Interviewer: What surface of the target does this binder cover?

Designer: A patch of helices and adjoining loops on a bacterial antitoxin of the HigA family. It is largely hydrophobic, with glutamates and exposed backbone groups alongside. All structures and binding effects here are computed, with outcomes judged from modelled interfaces rather than measured.

Interviewer: The target sequence is: MKTRDRRPTSVGEMLKEEFLLPLGLTQREFAEHLGLEVKAINRLVNNKTSISPIMALKIASALGTTPEFWMNLQIANDLWELKNSDIELPRPISA

The starting binder is this nanobody: QVQLQESGGGLVQAGGSLRLSCAASGSISGVIYMGWYRQAPGKEREFVATIFGSGSTRYADSVKGRFTISRDNAKNTVYLQMNSLKPEDTAVYYCAVNRQSVRSPNSVDLYWGQGTQVTVSS

This is the structural model for those sequences.
Amino acid sequence: MKTRDRRPTSVGEMLKEEFLLPLGLTQREFAEHLGLEVKAINRLVNNKTSISPIMALKIASALGTTPEFWMNLQIANDLWELKNSDIELPRPISA
Amino acid sequence: QVQLQESGGGLVQAGGSLRLSCAASGSISGVIYMGWYRQAPGKEREFVATIFGSGSTRYADSVKGRFTISRDNAKNTVYLQMNSLKPEDTAVYYCAVNRQSVRSPNSVDLYWGQGTQVTVSS
Repeated sequence: MKTRDRRPTSVGEMLKEEFLLPLGLTQREFAEHLGLEVKAINRLVNNKTSISPIMALKIASALGTTPEFWMNLQIANDLWELKNSDIELPRPISA
Repeated sequence: QVQLQESGGGLVQAGGSLRLSCAASGSISGVIYMGWYRQAPGKEREFVATIFGSGSTRYADSVKGRFTISRDNAKNTVYLQMNSLKPEDTAVYYCAVNRQSVRSPNSVDLYWGQGTQVTVSS
């Protein structure tokens, strides 16, 4: 499978570069607002974990996005990685 | 495809007040937040204040209690009321709008105005 797009922004990059930094929010402040350990936010920002649906709901509520924005971004990144890997895919089912 | 026009800058004596305006036009659906930033000569641009679609606001510590951000949703205009101005507030003030991209649904577009000069004399 080929992809025509360049690598999408990672969830961590999106959170840090387009929200936290421009809003003047530290990872600690953001974690406290969400009721989370700062480690949880740090791992997400550094792409050490995928975003879960519950995390997407919390982040979306806090930042004024939809939760689907975050989940779809994660899906786009995951599919991009696989499409640019050496994965072998089955042939279409056809007549 | 969003245009931002700041106004209201100028020269003011320390202790004085100014009100900045930023009118947004163009394709303005999907706005997540609007805000003000400033850049003094030889320094990096810094966060000043933000207002979210919900009406929630956030301020840099250096301006809390002196500056107030507000928004007129009908006019798509954001304001920065600046009171008790100090010489260290001297900077070019930029309006910014962050909105969900219509071209790439998994991204945002951050737009910037051209800036308005604020000079506070002692």

Numbering runs sequentially along each chain, without an antibody scheme. How do they meet?

Designer: The binder's CDR1 lies against target E18, F19, L23, G64 and T65, while CDR2 covers L23 to L25, E29 and L63. CDR3 spans M14, E18, F19, F69, N72 and L73. Framework residues Y37 and F47 meet target P22 and L23, respectively. Each mutant is compared with the reference, the best design so far, initially this one.

Interviewer: Take F52Y. In CDR2, the binder's F52 rests against target L23 and L63. What does adding a hydroxyl do?

Designer: It is predicted to be strongly deleterious, and no reliable binding pose emerges. The ring probably sits in a snug hydrophobic spot with neither room nor a partner for the hydroxyl.

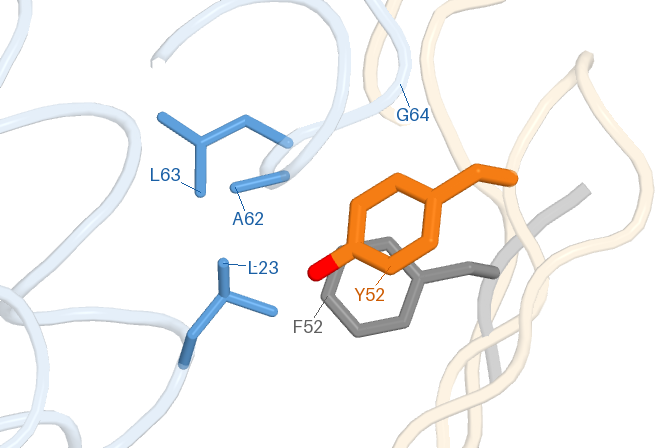
F52Y near target L23, A62, L63 and G64, with the old side chain gray, the new one orange and target residues blue. Here and below, any dashes link polar atoms that lie close in one sampled model; the text counts only contacts that most of the models share.

Interviewer: And R58F? This CDR2 arginine hydrogen-bonds to the backbone of target L23 and G24, touches L25 and forms a salt bridge with E29.

Designer: That swap is also predicted to be strongly deleterious, leaving the complex uncertain. Phenylalanine cannot make those polar bonds, but their loss need not be the cause: a broad, rigid ring may simply fit badly where a flexible chain lay.

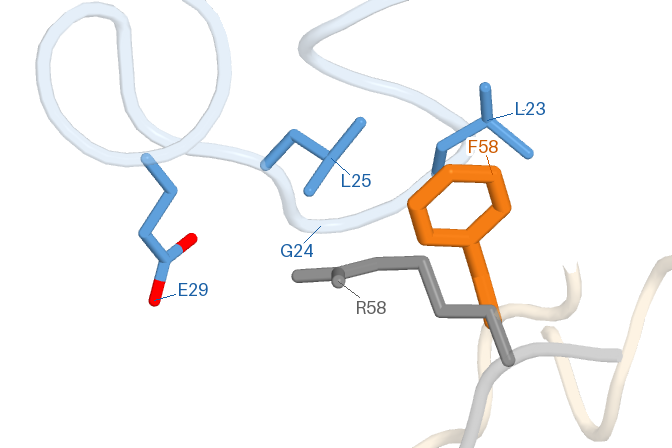
R58F beside target L23, G24, L25 and E29.

Interviewer: What about F52D, replacing the ring that meets target L23 and L63 with an acid?

Designer: The predicted effect is severely deleterious, with no dependable pose. Aspartate would cover less of the two leucines and bring a charge against them, both likely to be costly.

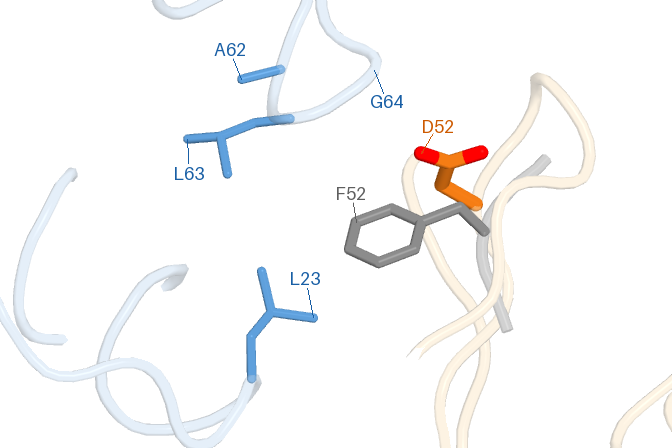
F52D with target L23, A62, L63 and G64.

Interviewer: In CDR3, the binder's P105 only grazes target F69. How does P105Y fare?

Designer: It is predicted to be neutral. The tyrosine reaches target N72, but this seemingly peripheral contact brings no clear gain, so the reference stays.

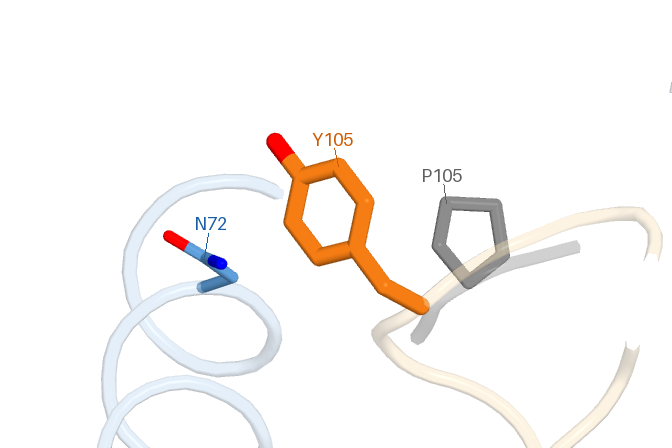
P105Y next to target N72.

Interviewer: Now Y33F/N106T. In CDR1, Y33 hydrogen-bonds to the backbone of target E18 and touches F19 and L23. In CDR3, N106 lies against target N72 and L73.

Designer: The pair is predicted to be beneficial and becomes the reference. F33 gives up the hydrogen bond but contacts P22 as well as F19 and L23, while T106 keeps N72 and L73. Less polar side chains may suit these mostly hydrophobic neighbours, though neither swap can be credited alone.

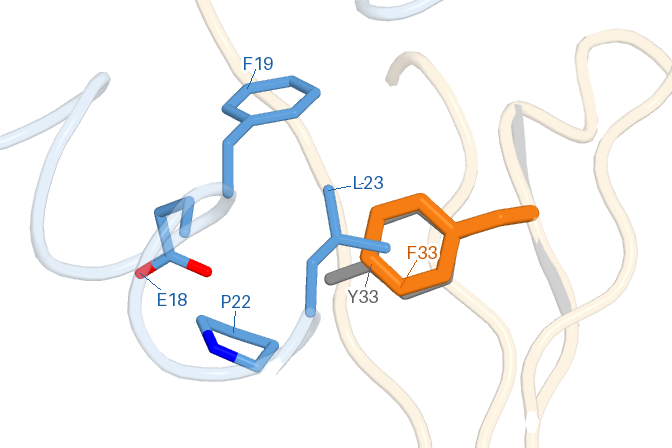
Y33F among target E18, F19, P22 and L23.

Interviewer: F52G removes the binder side chain that sits against target L23 and L63. What follows?

Designer: The swap is predicted to be highly deleterious, and the binder cannot be placed with confidence. Glycine adds no bulk or charge, which suggests that the ring's own coverage of the leucines matters, although a looser loop could contribute.

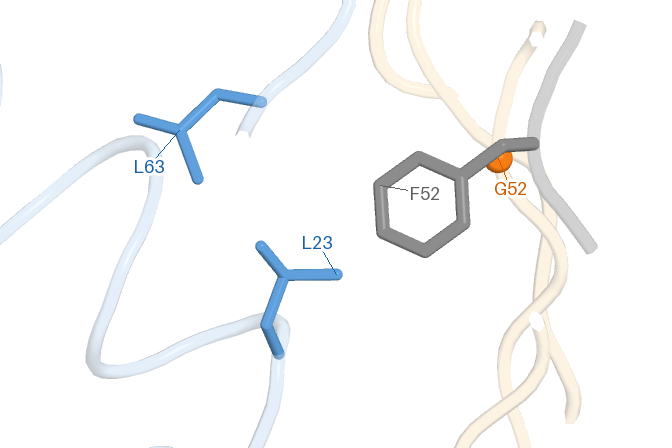
F52G with target L23 and L63.

Interviewer: The binder's F33 now touches target F19, P22 and L23. What happens with F33N?

Designer: A strongly deleterious effect is predicted, without a trustworthy pose. A small polar amide is probably a poor substitute for an aromatic face against those nonpolar side chains.

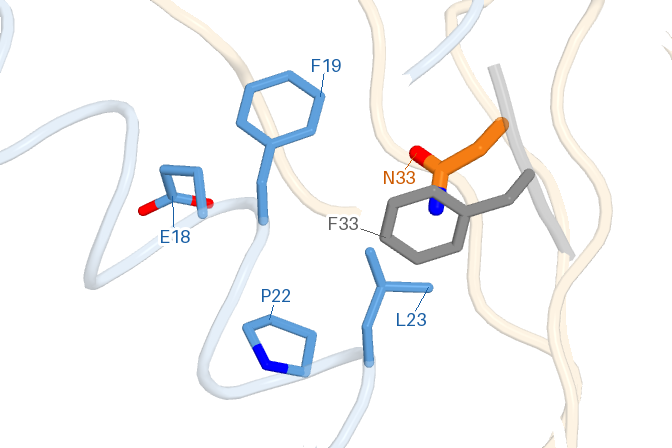
F33N near target E18, F19, P22 and L23.

Interviewer: Its CDR1 neighbour I32 contacts target F19 and T65 in the reference. How about I32D?

Designer: This too is predicted to be strongly deleterious, with no convincing complex. A carboxylate beside F19 would likely lose water without gaining a compensating partner.

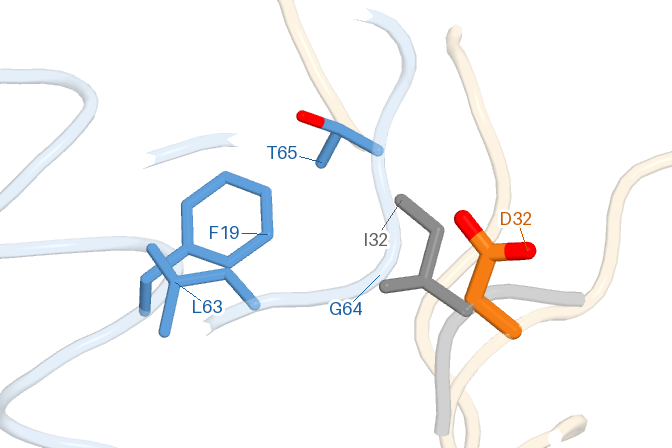
I32D laid onto the reference pose, with target F19, L63, G64 and T65.

Interviewer: Consider Q100F, in CDR3, where the glutamine leans on target F69.

Designer: It is predicted to be beneficial and is carried forward in the new reference. F100 retains F69 and also reaches target T65. The ring plausibly offers a broader nonpolar surface to F69 and the threonine's methyl group than the amide does.

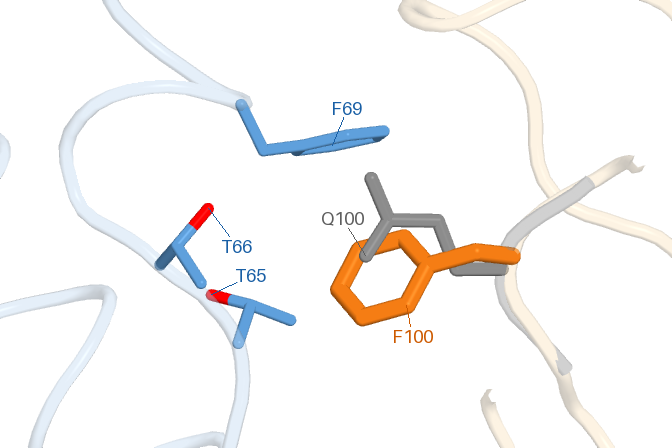
Q100F beside target T65, T66 and F69.

Interviewer: F33L/F100P changes two binder rings: F33, against target F19, P22 and L23, and F100, against T65 and F69. What is the result?

Designer: Together they are predicted to be severely deleterious, and the pose is unresolved. Both positions lose aromatic surface, and proline may also distort CDR3. The blame cannot be divided between them.

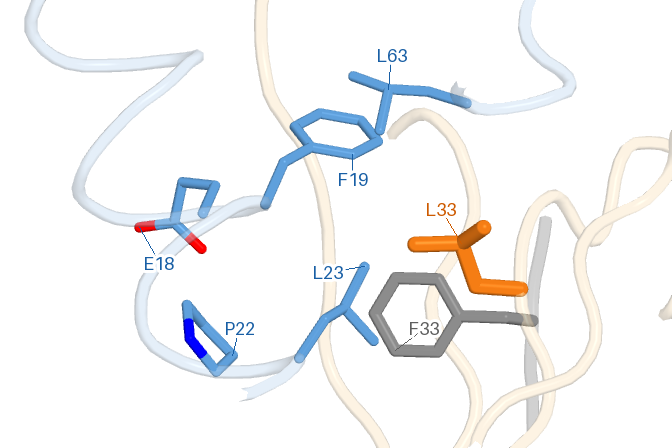
F33L with target E18, F19, P22, L23 and L63.

Interviewer: Then R58N/S107F. The binder's R58 engages target L23, G24, L25 and E29, while S107 in CDR3 just brushes M14 and F69.

Designer: This mutant is predicted to be strongly deleterious, yielding no reliable arrangement of the chains. Asparagine may be too short and polar to cover L25, or the ring at 107 may crowd the interface. Either or both could be responsible.

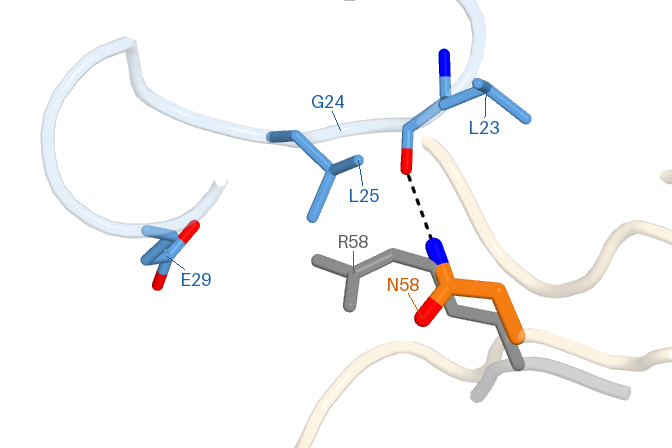
R58N near target L23, G24, L25 and E29.

Interviewer: What does I32F do to the binder position that touches target F19 and T65?

Designer: It is predicted to be strongly deleterious. F32 still meets both residues, but the binder's N98 loses its hydrogen bond to the backbone of target E18. The larger ring may nudge the binder out of register, so preserving local contacts does not guarantee a good fit.

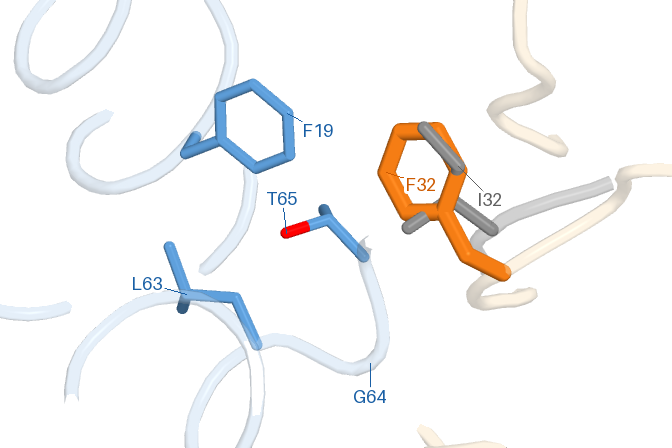
I32F with target F19, L63, G64 and T65.

Interviewer: The binder's L110, in CDR3, makes only glancing contact with target E18 and P22. And L110V?

Designer: The swap is predicted to be neutral and is not kept. Valine just skims E18, and the leucine probably contributes too little for trimming it to matter.

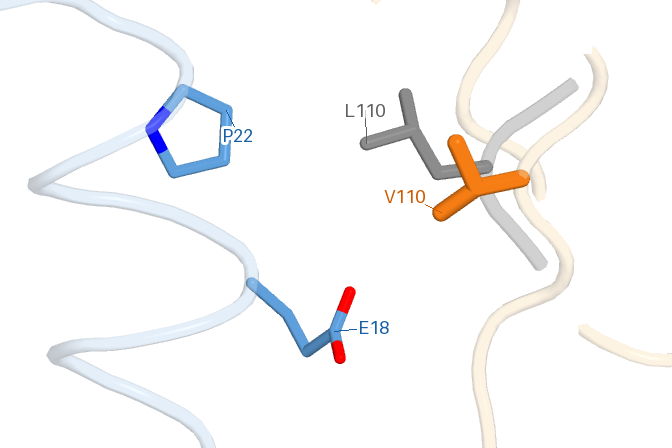
L110V near target E18 and P22.

Interviewer: How about P105W, at the binder proline that lightly touches target F69?

Designer: That is predicted to be deleterious. Tryptophan still hardly reaches F69, and the contacts do not explain the decline. Since tyrosine is tolerated here, the loss of proline alone is an unlikely cause.

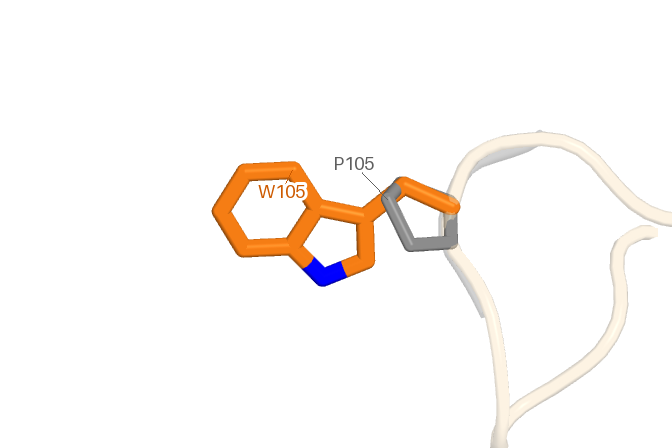
P105W, with no target residue close enough to be drawn.

Interviewer: S56G alters a CDR2 serine with no consistent contact to the target. Does it register?

Designer: Its effect is predicted to be neutral, so the reference keeps serine. Glycine makes no lasting contact either, as fits a position outside the interface.

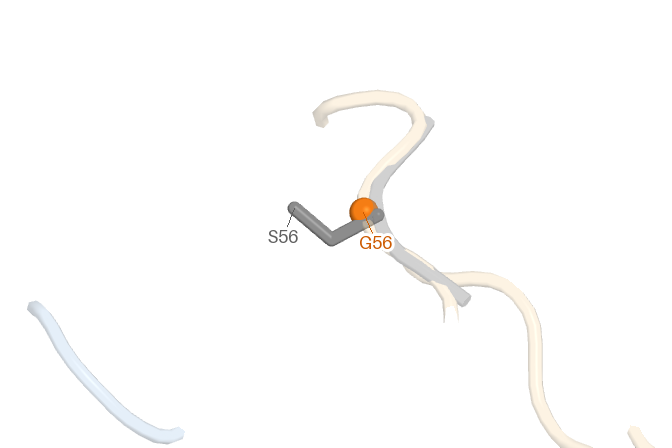
S56G, with no target residue within drawing range.

Interviewer: In CDR3, the binder's N98 hydrogen-bonds to the backbone of target E18. What comes of N98K?

Designer: This swap is predicted to be beneficial, and the mutant takes over as the reference. Lysine keeps the backbone bond and adds a salt bridge to the E18 side chain. The binder's F33 loses contact with target F19, but the charge pairing apparently outweighs that.

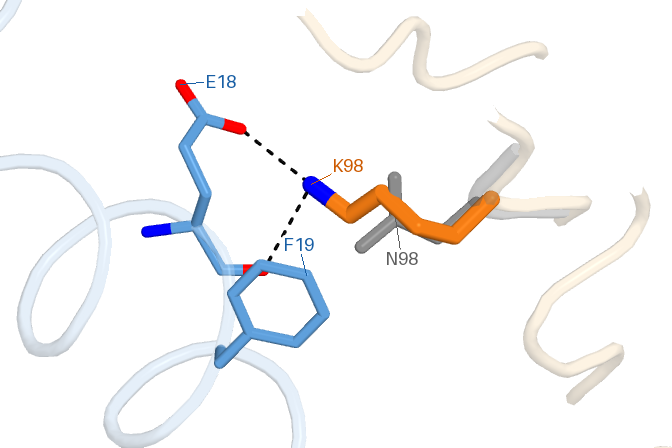
N98K beside target E18 and F19.

Interviewer: The binder's T106 sits against target N72 and L73. What about T106L?

Designer: It is predicted to be neutral and is left behind. Leucine touches the same residues, suggesting that extra hydrophobic bulk finds little more to cover.

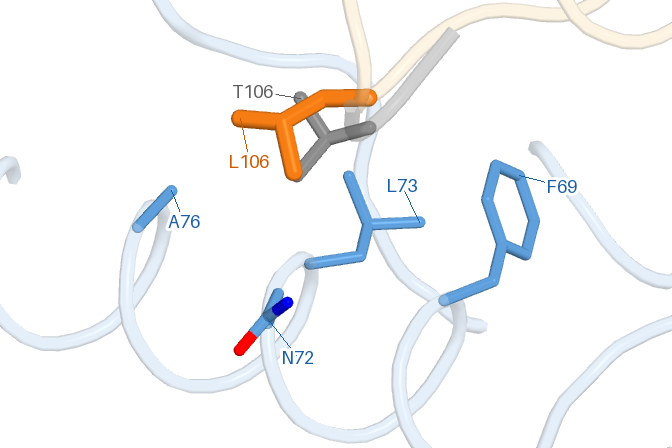
T106L with target F69, N72, L73 and A76.

Interviewer: Take F33L/F52R. In the current reference, F33 contacts target L23, and F52 contacts L23 and L63.

Designer: The combination is predicted to be strongly deleterious, with no credible pose. Arginine would push a charge against the leucines, and the other swaps at 52 make it a natural suspect. Still, F33L is never seen alone, so its share is unknown.

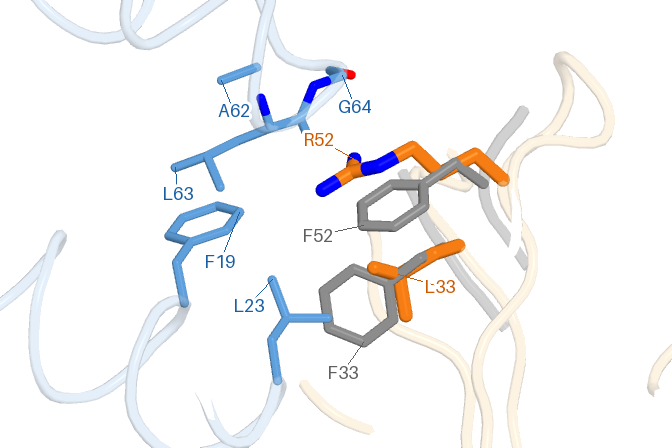
F33L/F52R laid onto the reference pose, with target F19, L23, A62, L63 and G64.

Interviewer: And R58L? The binder's arginine still bonds to the backbone of target L23 and G24, touches L25 and pairs with E29.

Designer: It is predicted to be neutral, and the reference keeps arginine. L58 loses the polar bonds but nestles against L23 and L25. Elsewhere, binder I32 regains target G64, and F33 regains F19. Hydrophobic contact seems able to replace the bonds, so phenylalanine's trouble here is more likely one of shape.

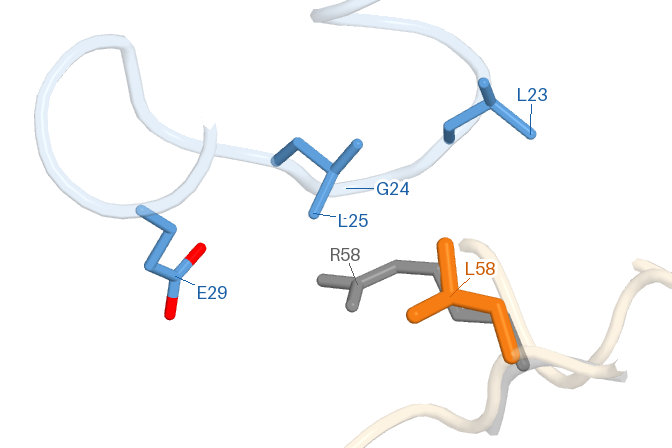
R58L with target L23, G24, L25 and E29.

Interviewer: Which design comes out best overall?

Designer: The one carrying Y33F/N98K/Q100F/N106T. Its modelled interface is confident, and together the swaps are predicted to be strongly beneficial relative to the start. Its sequence is: QVQLQESGGGLVQAGGSLRLSCAASGSISGVIFMGWYRQAPGKEREFVATIFGSGSTRYADSVKGRFTISRDNAKNTVYLQMNSLKPEDTAVYYCAVKRFSVRSPTSVDLYWGQGTQVTVSS

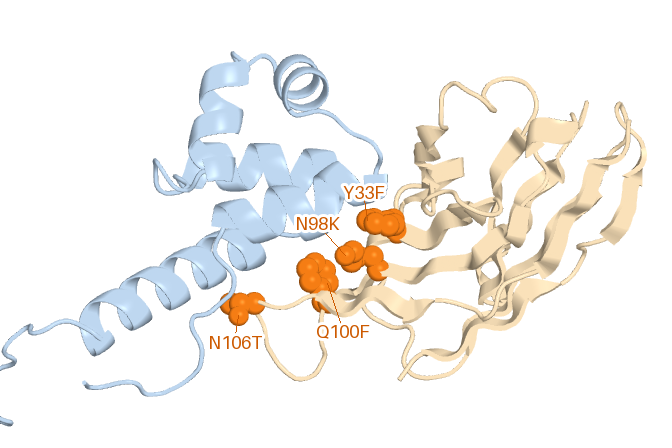
The final complex, with the target pale blue, the binder pale orange and the side chains that differ from the start as orange spheres.

Interviewer: So what does this target want from a binder?

Designer: The predictions favor closely fitted hydrophobic coverage of target F19, L23, L63 and F69. On the binder, that means phenylalanine at 52, an aromatic ring at 33, isoleucine at 32 and phenylalanine at 100. Binder Y37, F47, T50 and V108 complete the interface, though they are never varied.

Among polar contacts, the predictions favor lysine at 98, engaging both the backbone and the charge of target E18. Position 58 accepts either arginine, reaching target E29, or leucine, lying against L23 and L25. Threonine and leucine serve about equally at 106, and the swaps at 56 and 110 make little difference.

They argue against shrinking F52 or making it more polar, and against aspartate at 32, asparagine at 33, phenylalanine at 32 or 58, and tryptophan at 105. Added bulk is favored only where the target appears to have a surface to receive it, as around T65 and F69.